Redesigning a nanobody against the methyltransferase RsmD

The target was the 16S rRNA (guanine(966)-N(2))-methyltransferase RsmD from unclassified Elusimicrobiota.

Target sequence: MKGSSIIGGELRRQRMGTVPKGLNTRPILARIKKSLFDILKARIEGSRFLDLFAGSGSVGLEALSRGSAKVVFVDSNSYCARWIETSLSKIAQHNSAVFKLGETKVMRHDIRGGLGWLHEEFDLIFSGAPYKDEKGHPLAFVQFLLETIQKHSLLAKDGWFIAQHSVRETFKAPEGWDFFRQERYGDTYLSFFRHVQ

Starting nanobody, numbered sequentially rather than by an antibody scheme: QVQLQESGGGLVQAGGSLRVSCAASGRLSRNWPVAWFRQAPGKEREFLAAMITERVIKYGDSVRGRFTISRDYAKNSVDLQLDGLRPEDTAVYYCAASDVYPPFEDPEGYDYWGQGTQVTVSS

In silico complex, binder last:
């Protein structure tokens, strides 16, 4: 009986229940999530946070726990969306008298069709995209996301986009992006992008 | 069209240092990944270091802490400082470049290669 845990912030050690098996998702490893939020420590409080390919919502829930002012979760899978909504309801039930959490929104959309339906700006954007499709063919979302985030002006002037992706993925960033940091965890990268200043 | 030429190889005693340099002809964009590899006889090319961007630099595990990649945009060159050399560092050293961000350890991801420079480390 395994559940996910929030590592830090106001909700630390709260169990979120068991993530469904058999979905074509790649959950973030706890070690990677811890490292990510250590890196984001100075930027998370008060931030507007976008969790793309949210899955169980582990990353977005961590951001909420650490003081993000708003967290938007995006996943096309209805079970994942309901899981996140249930998790948020449990959190509100257990914690509303102790501290005030930021705003949340859960949106069911297929990110492969672009982000043109999203009309707000974020300080932090995270992508946990799957590495392979249902047939095992490699997927590559980093370049696509850089393009669509830029096209729709989703990233604030001082914001960061962070992509979790396979070490095997090849991509090119459009003009205007500064690829300024990359961390390796086995076969996974976290790649960090911001606007060129 | 970019052409790369390595220089600075030679014979050095174990524990010594050497600097290999890669001169580029043609236009090498500031945003192109540039890497160093080496190949000993009978072995596959081994990743040593990459400057993916000015702020994203990677090193192979076998050379971390001993080798340093640097880039001089004014001279259009990429250097690899080799410190603490050992006999097992004996190889032909190659520089490479690409106009995309490849898997940094994968030689097949780089489109432009120099001809190599020999480094020989005596015991």
């Amino acid at each position: 009986m395994k559940g996910s845990s929030i590592i830090g912030g106001e909700l630390r050690r709260q169990r979120m229940g068991t993530v469904p098996k058999g979905l074509n998702t790649r959950p973030i490893l706890a070690r990677i999530k811890k490292s990510l939020f250590d890196i984001l420590k100075a930027r998370i409080e008060g931030s507007r946070f976008l969790d793309l390919f949210a899955g169980s919502g582990s990353v977005g829930l961590e951001a909420l726990s650490r003081g993000s002012a708003k967290v938007v979760f995006v996943d096309s899978n209805s079970y994942c969306a309901r899981w996140i909504e249930t998790s948020l309801s449990k959190i509100a039930q257990h914690n509303s008298a102790v501290f005030k959490l930021g705003e949340t929104k859960v949106m069911r959309h297929d990110i492969r069709g672009g982000l043109g339906w999203l009309h707000e700006e974020f300080d932090l954007i995270f992508s946990g995209a799957p590495y392979k499709d249902e047939k095992g063919h490699p997927l590559a979302f980093v370049q696509f996301l850089l393009e669509t985030i830029q096209k729709h002006s989703l990233l604030a002037k001082d914001g960061w986009f962070i992509a979790q992706h396979s070490v095997r993925e090849t991509f090119k960033a459009p003009e205007g992006w500064d690829f300024f940091r990359q961390e390796r965890y086995g076969d996974t990268y976290l790649s960090f992008f911001r606007h060129v200043q | 069209q970019v052409q790369l030429q390595e220089s600075g190889g030679g014979l050095v005693q174990a524990g010594g240092s050497l600097r290999v340099s890669c001169a580029a002809s043609g236009r090498l964009s500031r945003n192109w990944p540039v890497a160093w590899f080496r190949q000993a006889p009978g072995k596959e090319r081994e990743f040593l270091a990459a400057m993916i961007t000015e702020r994203v630099i990677k090193y192979g595990d076998s050379v971390r802490g001993r080798f340093t990649i640097s880039r001089d945009y004014a001279k259009n060159s990429v250097d690899l400082q080799l410190d603490g050399l050992r006999p097992e560092d004996t190889a032909v050293y190659y520089c490479a470049a690409s106009d995309v961000y490849p898997p940094f350890e994968d030689p097949e991801g780089y489109d432009y290669w120099g001809q190599g420079t020999q480094v020989t480390v005596s015991s």

All structures and outcomes here were computed, with a prediction rather than an assay deciding each verdict.

Round 1. Carrying R55V in CDR2 and D99Y in CDR3, the nanobody formed a complex predicted to be less stable than the starting one. R55 had made a salt bridge with target D178 and rested against F180, while D99 had only grazed target K172. The variant could not be placed reliably. Valine cannot keep that salt bridge, a plausible cost, but the tyrosine may also have contributed. The starting sequence remained the working design.

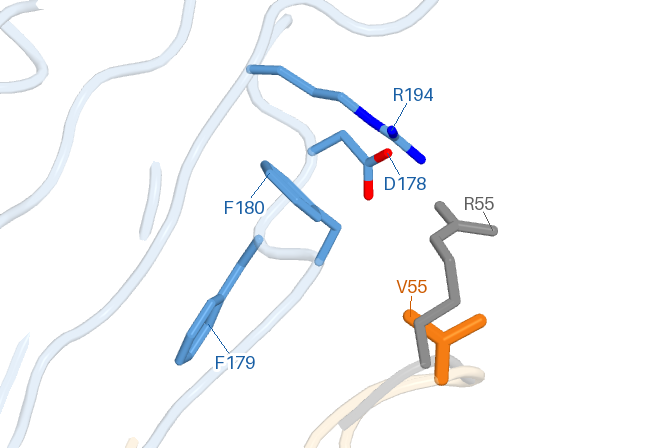
R55V beside target D178, F179, F180 and R194, with the old side chain in gray, the new one in orange and target residues in blue. Each close-up shows one of several predicted models, with close polar atoms joined by dashes; the description keeps to bonds found in a majority of the models.

Round 2. For D99E and P102G, both in CDR3, the predicted binding verdict was strongly favorable. E99 still only skimmed target K172, and G102 brushed target E169 as well as T170. Binder K58 moved its hydrogen bond from the backbone of target Q182 to the side chain and settled against Y189. These small shifts hardly explained so large a gain, though removing proline may have let the loop relax. Both replacements entered the working design.

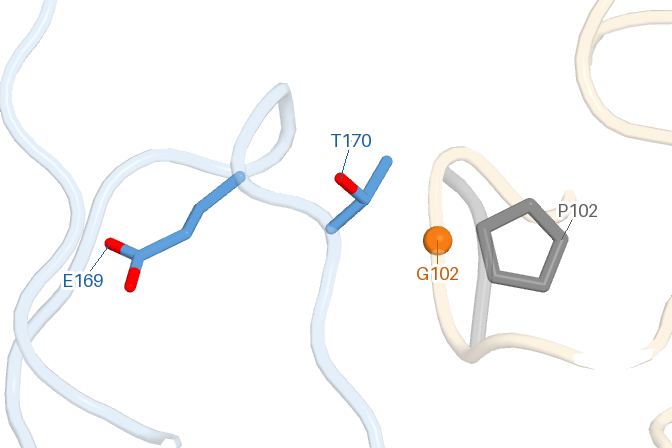
P102G with target E169 and T170.

Round 3. The replacements T53R in CDR2 and V100A in CDR3 sharply reduced predicted affinity. T53 had lain against target F179 and hydrogen-bonded to its backbone, and V100 had leaned on target K172. No dependable pose emerged. Arginine may have been too long for the threonine's niche, and alanine offers less surface than valine, but the effects could not be separated. Neither was kept.

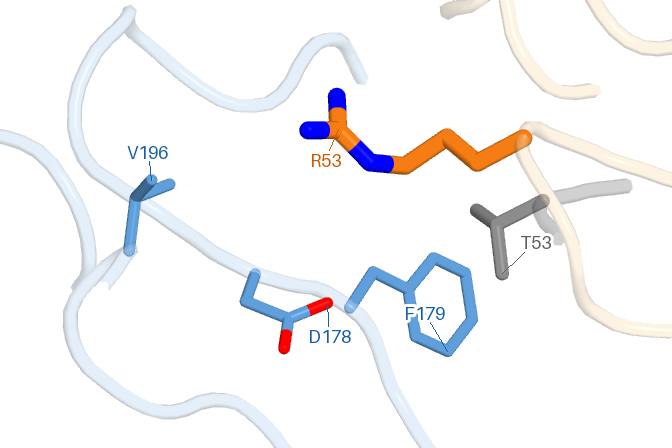
T53R laid onto the earlier design's pose, with target D178, F179 and V196.

Round 4. Put simply, V100T was predicted to leave the binder sticking about as tightly as before. Threonine sat against target K172 as valine had. Both are beta-branched and similar in size, which suggested that a hydroxyl was tolerable here when the shape was preserved. The working design kept valine.

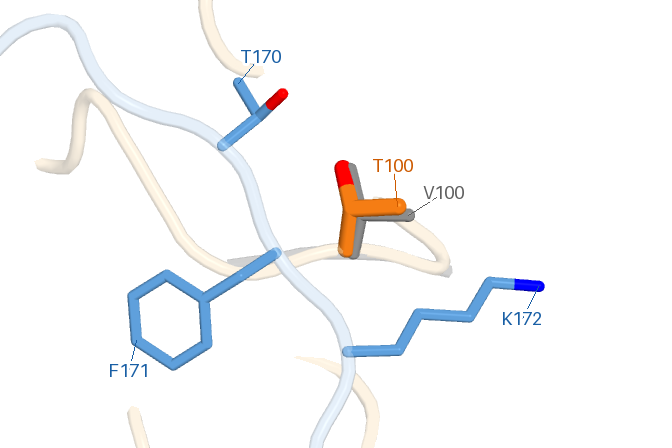
V100T alongside target T170, F171 and K172.

Round 5. With E99R and F104Y in CDR3, the modelled complex appeared about as stable as that of the working design. Position 99 stayed at the fringe of target K172 despite the charge reversal. Y104 kept the phenylalanine's contact with target Y189 but not with Q182. Binder K58 returned to the backbone of target Q182 and left Y189, while binder I52 eased away from target F179. The reshuffling brought no net benefit, and the pair was set aside.

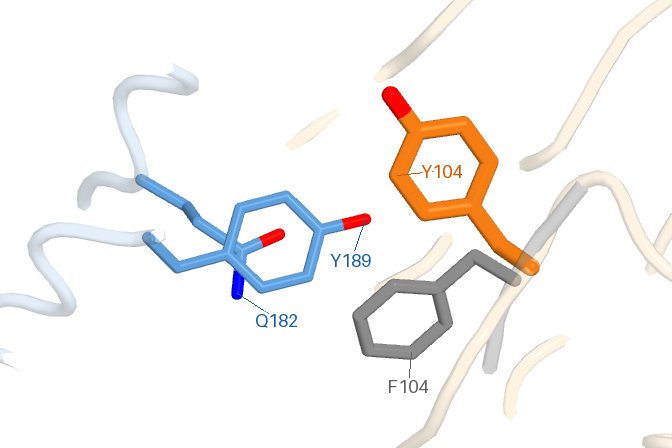
F104Y with target Q182 and Y189.

Round 6. For R55Y with E99R, the computed verdict on binding was unfavorable. Y55 lay against target D178 and F180, but a neutral ring could not reproduce the arginine's salt bridge to D178. R99 again scarcely reached target K172. Since E99R had been tolerated in round 5, position 55 was the likelier cause, although neither replacement was tested alone. Both were dropped.

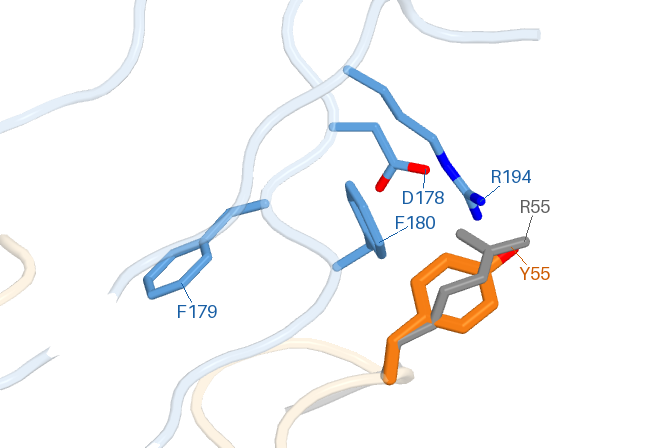
R55Y near target D178, F179, F180 and R194.

Round 7. The replacements R55K and G102N lowered predicted affinity. Lysine preserved the salt bridge with target D178 and the contact with F180, and like arginine it sat near the positive target R194. N102 just touched target T170, where glycine had also brushed E169. The contacts offered little explanation. The loop may have needed glycine's backbone freedom, or lysine may have imitated arginine imperfectly. The working design stood.

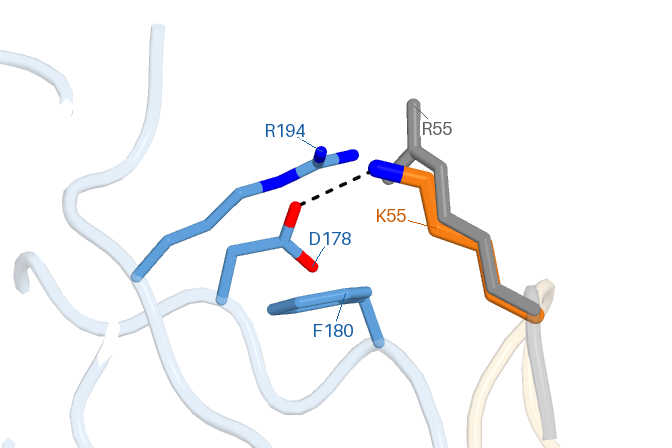
R55K with target D178, F180 and R194.

Round 8. In short, Y101W and F104H in CDR3 were expected to make the binder hold less tightly. W101 retained the backbone-to-backbone hydrogen bond with target F171 and the packing against F171 and F179, and also reached A173 and F193. H104, however, kept only a glancing contact with target Y189, where phenylalanine had covered both Q182 and Y189. Binder E99 gained a salt bridge to target K172, and binder K58 left target Y189. Either ring could have been responsible, and neither was retained.

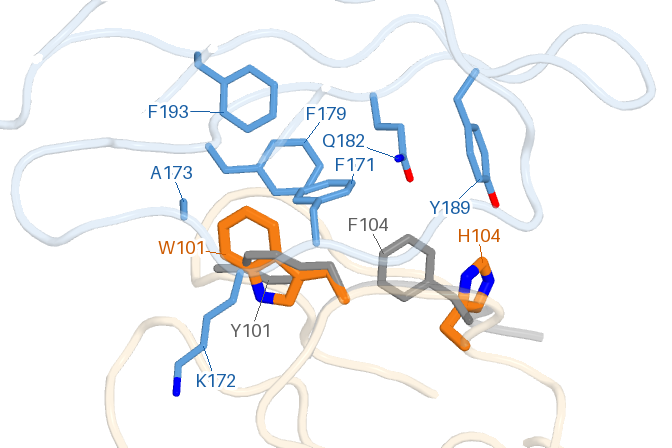
Y101W and F104H among target F171, A173, F179, Q182, Y189 and F193.

Round 9. Carrying V56E in CDR2 and V100I in CDR3, the complex was predicted to be far less stable. V56 had nestled against the target strand at F179, F180 and R181, and V100 against target K172. The variant had no trustworthy pose to inspect. Partly burying a carboxylate beside two phenylalanines would be costly, so the glutamate was the natural suspect on chemical grounds. The pair was discarded.

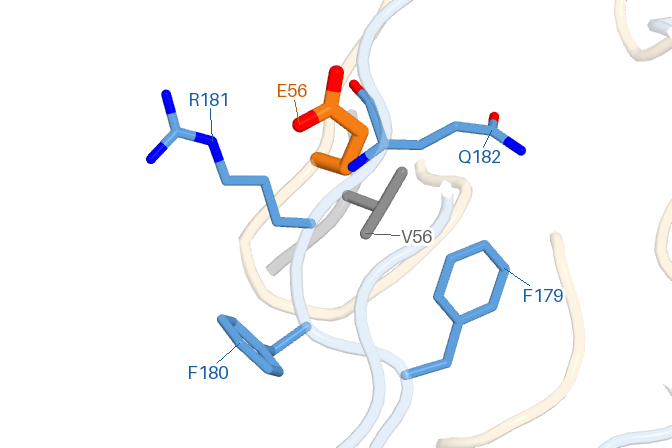
V56E with target F179, F180, R181 and Q182.

Round 10. For S29F in CDR1, the predicted binding verdict was neutral. Neither serine nor phenylalanine made a persistent contact with the target, so the added ring apparently had nothing to bury itself against. Binder K58 lost its contact with target Y189 at no evident cost. Serine stayed.

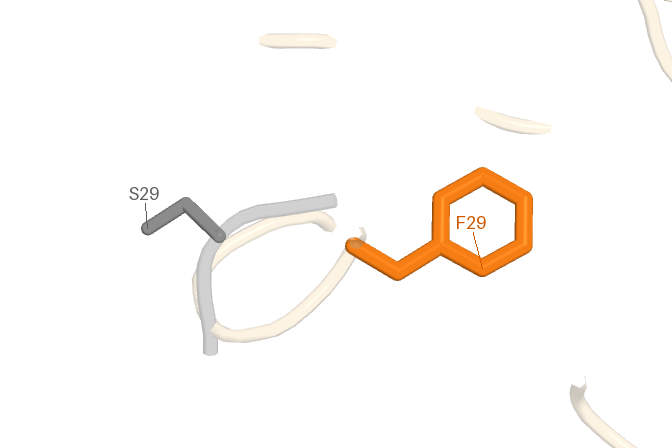
S29F, with no target residue close enough to be drawn.

Round 11. The V56I replacement enhanced predicted affinity. Isoleucine kept the valine's contacts with target F179, F180 and R181 and extended them to Q182. Nearby, binder K58 switched to the backbone of target Q182 and left Y189, and binder I52 loosened from target F179. As the only replacement, V56I earned the credit, probably because its extra carbon filled more space along the strand while remaining nonpolar. It joined the working design.

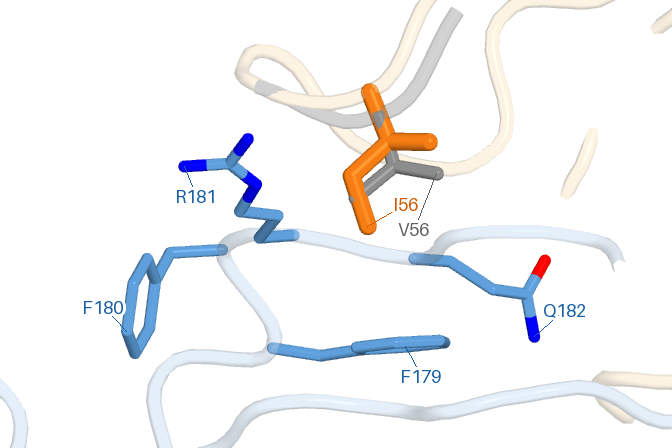
V56I beside target F179, F180, R181 and Q182.

Round 12. Put simply, I52Y in CDR2 and F104Y in CDR3 were predicted to make the binder stick more tightly. Y52 lay against target F179, which isoleucine had by then only grazed. Y104 went the other way, trading packing on target Y189 for light contact with R184 and Y189. CDR1 also engaged, with binder S29 hydrogen-bonding to target E175 and binder N31 resting on target A173 and bonding to its backbone. Binder K58 lost its bond to the backbone of target Q182, and binder E105 its salt bridge with target R184. The nanobody seemed to have shifted its grip, though neither tyrosine alone could be credited. Both were carried forward.

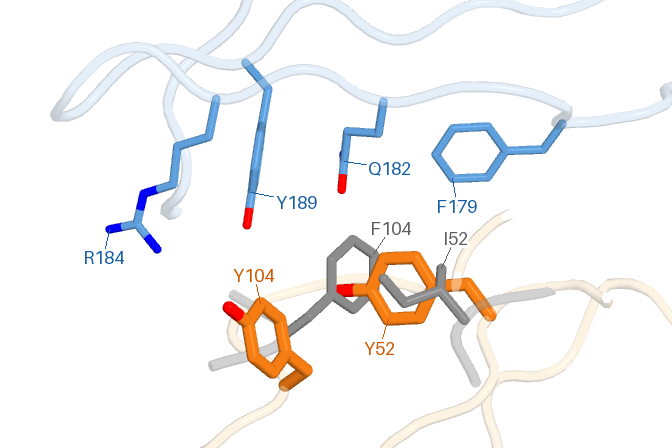
I52Y and F104Y with target F179, Q182, R184 and Y189.

Round 13. With P103L and Y104W in CDR3, the modelled complex appeared less stable than that of the working design. Proline had rested on target R168, whereas leucine turned to T170, and W104 made a hydrogen bond to target Y189. Binder R27 formed a salt bridge with target E175 as binder S29 let go of it. In CDR2, T53 and R55 lost their packing on target F179 and F180, respectively. The bulkier pair may have levered CDR2 away from the strand, and it was not adopted.

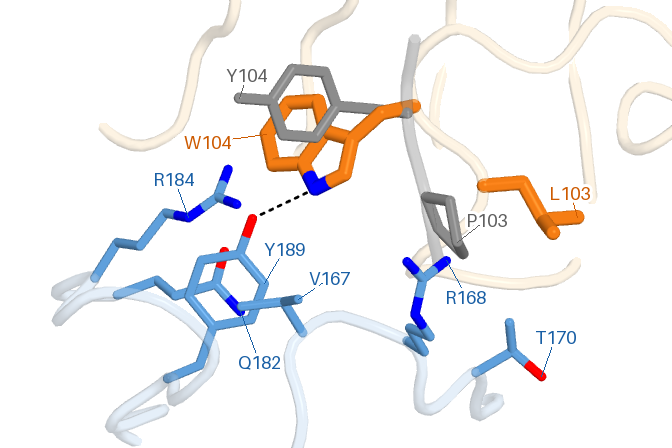
P103L and Y104W near target R168, T170, Q182, R184 and Y189.

Round 14. For V100I with P103G, the computed binding verdict was unfavorable. I100 added target T170 to the valine's contacts with F171 and K172, and binder Y101 picked up target A173. G103, though, made no lasting contact where proline had met target R168. Losing that contact, or the proline's stiffness, plausibly outweighed the gains. The working design was unchanged.

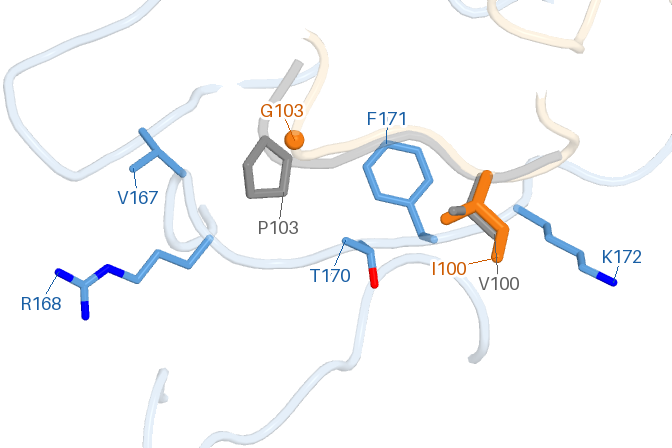
V100I and P103G with target V167, R168, T170, F171 and K172.

Round 15. The replacements V100D and Y101V greatly reduced predicted affinity. D100 formed a salt bridge with target K172 but gave up the contact with F171, and binder E99 lost the bridge it had by then made to that lysine, so one ion pair merely replaced another. V101 kept the backbone bond to target F171 and still touched F171 and F179, presumably covering less of them than a ring did. Binder N31 also lost a hydrogen bond to the backbone of target P174. The blame could not be divided, and both were rejected.

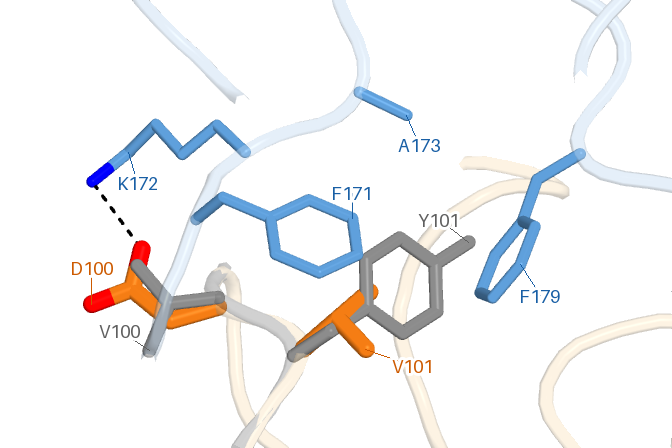
V100D and Y101V beside target F171, K172, A173 and F179.

Round 16. In short, V100I and Y101F were expected to leave the binder holding about as before. F101 reproduced the tyrosine's backbone bond to target F171 and its packing against F171 and F179, suggesting that the hydroxyl mattered little. I100 again added target T170. Its tolerance here pointed, without proof, toward V56E and P103G as the liabilities in rounds 9 and 14. Neither replacement was taken up.

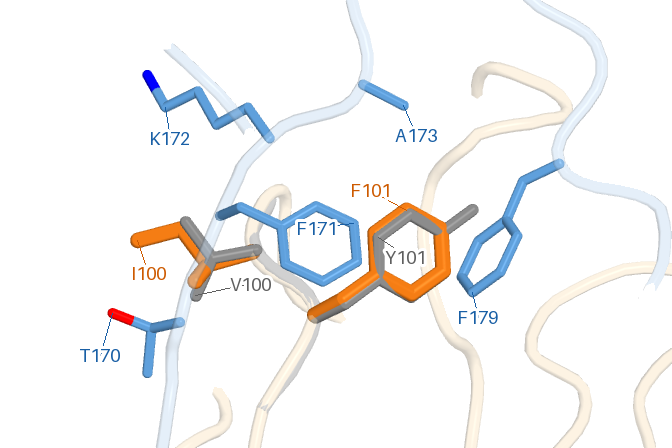
V100I and Y101F with target T170, F171, K172, A173 and F179.

Round 17. Carrying Y101W alone, the complex was predicted to be far less stable. Tryptophan kept the backbone bond to target F171 and the contacts with F171 and F179, and spread onto A173. Binder N31 lost both its packing and its hydrogen bond at that same alanine, and binder S29 lost its bond to target E175. The larger ring apparently crowded out CDR1, which would fit the milder loss in round 8, before that loop had engaged. Tyrosine stayed.

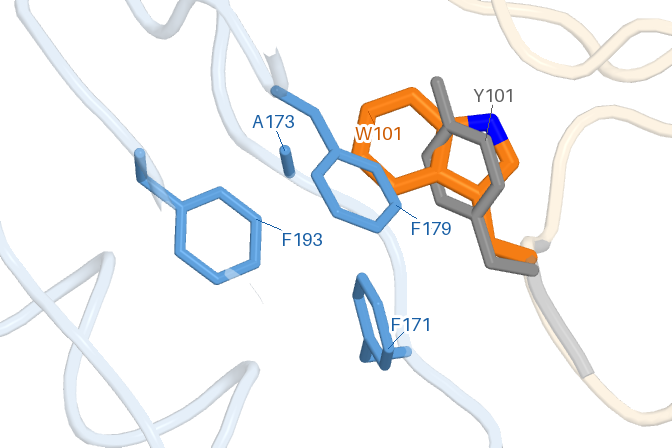
Y101W among target F171, A173, F179 and F193.

The best design overall came from round 12 and carried I52Y, V56I, D99E, P102G and F104Y. It was predicted to bind far better than the starting nanobody, through a confidently modelled interface.

Final sequence: QVQLQESGGGLVQAGGSLRVSCAASGRLSRNWPVAWFRQAPGKEREFLAAMYTERIIKYGDSVRGRFTISRDYAKNSVDLQLDGLRPEDTAVYYCAASEVYGPYEDPEGYDYWGQGTQVTVSS

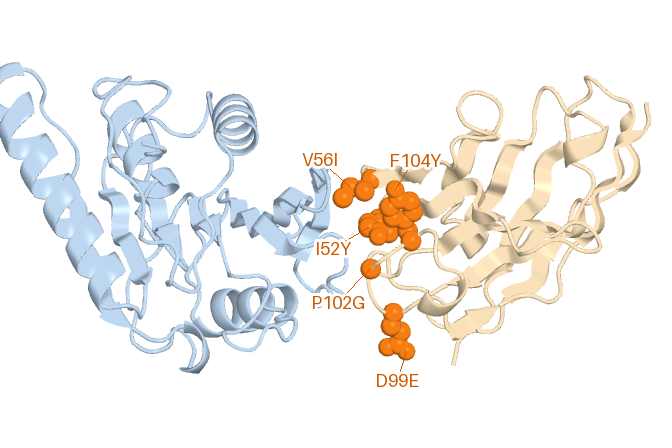
The whole final complex, with the target in pale blue, the binder in pale orange and the side chains that differ from the start as orange spheres.

The predictions favored a binder that covered both the target strand from F179 to Q182 and the target loop from R168 to E175. On the strand, the preferred CDR2 set Y52 against target F179, bonded a small T53 to that residue's backbone, and laid a nonpolar I56 alongside, the one gain traced to a single replacement. Binder K58 supplied a hydrogen bond to target Q182. Every variant lacking binder R55 fared worse, though each had a second change, and the final model kept its packing on target F180 without the D178 salt bridge.

On the target loop, the predictions favored tyrosine or phenylalanine at binder position 101, backbone-bonded to target F171 and lying against F171 and F179. Around it they favored an uncharged, beta-branched residue at 100, proline at 103 against target R168, and the pairing of G102 with E99, which ended up bridging to target K172. Binder S29 and N31 needed room for their hydrogen bonds. The clearest thing to avoid was tryptophan at 101. Paired replacements also cautioned against arginine at 53, acids at 56 or 100, a small side chain at 101, and added bulk at 103 and 104. New contacts did not by themselves improve predicted binding, especially when they displaced existing ones.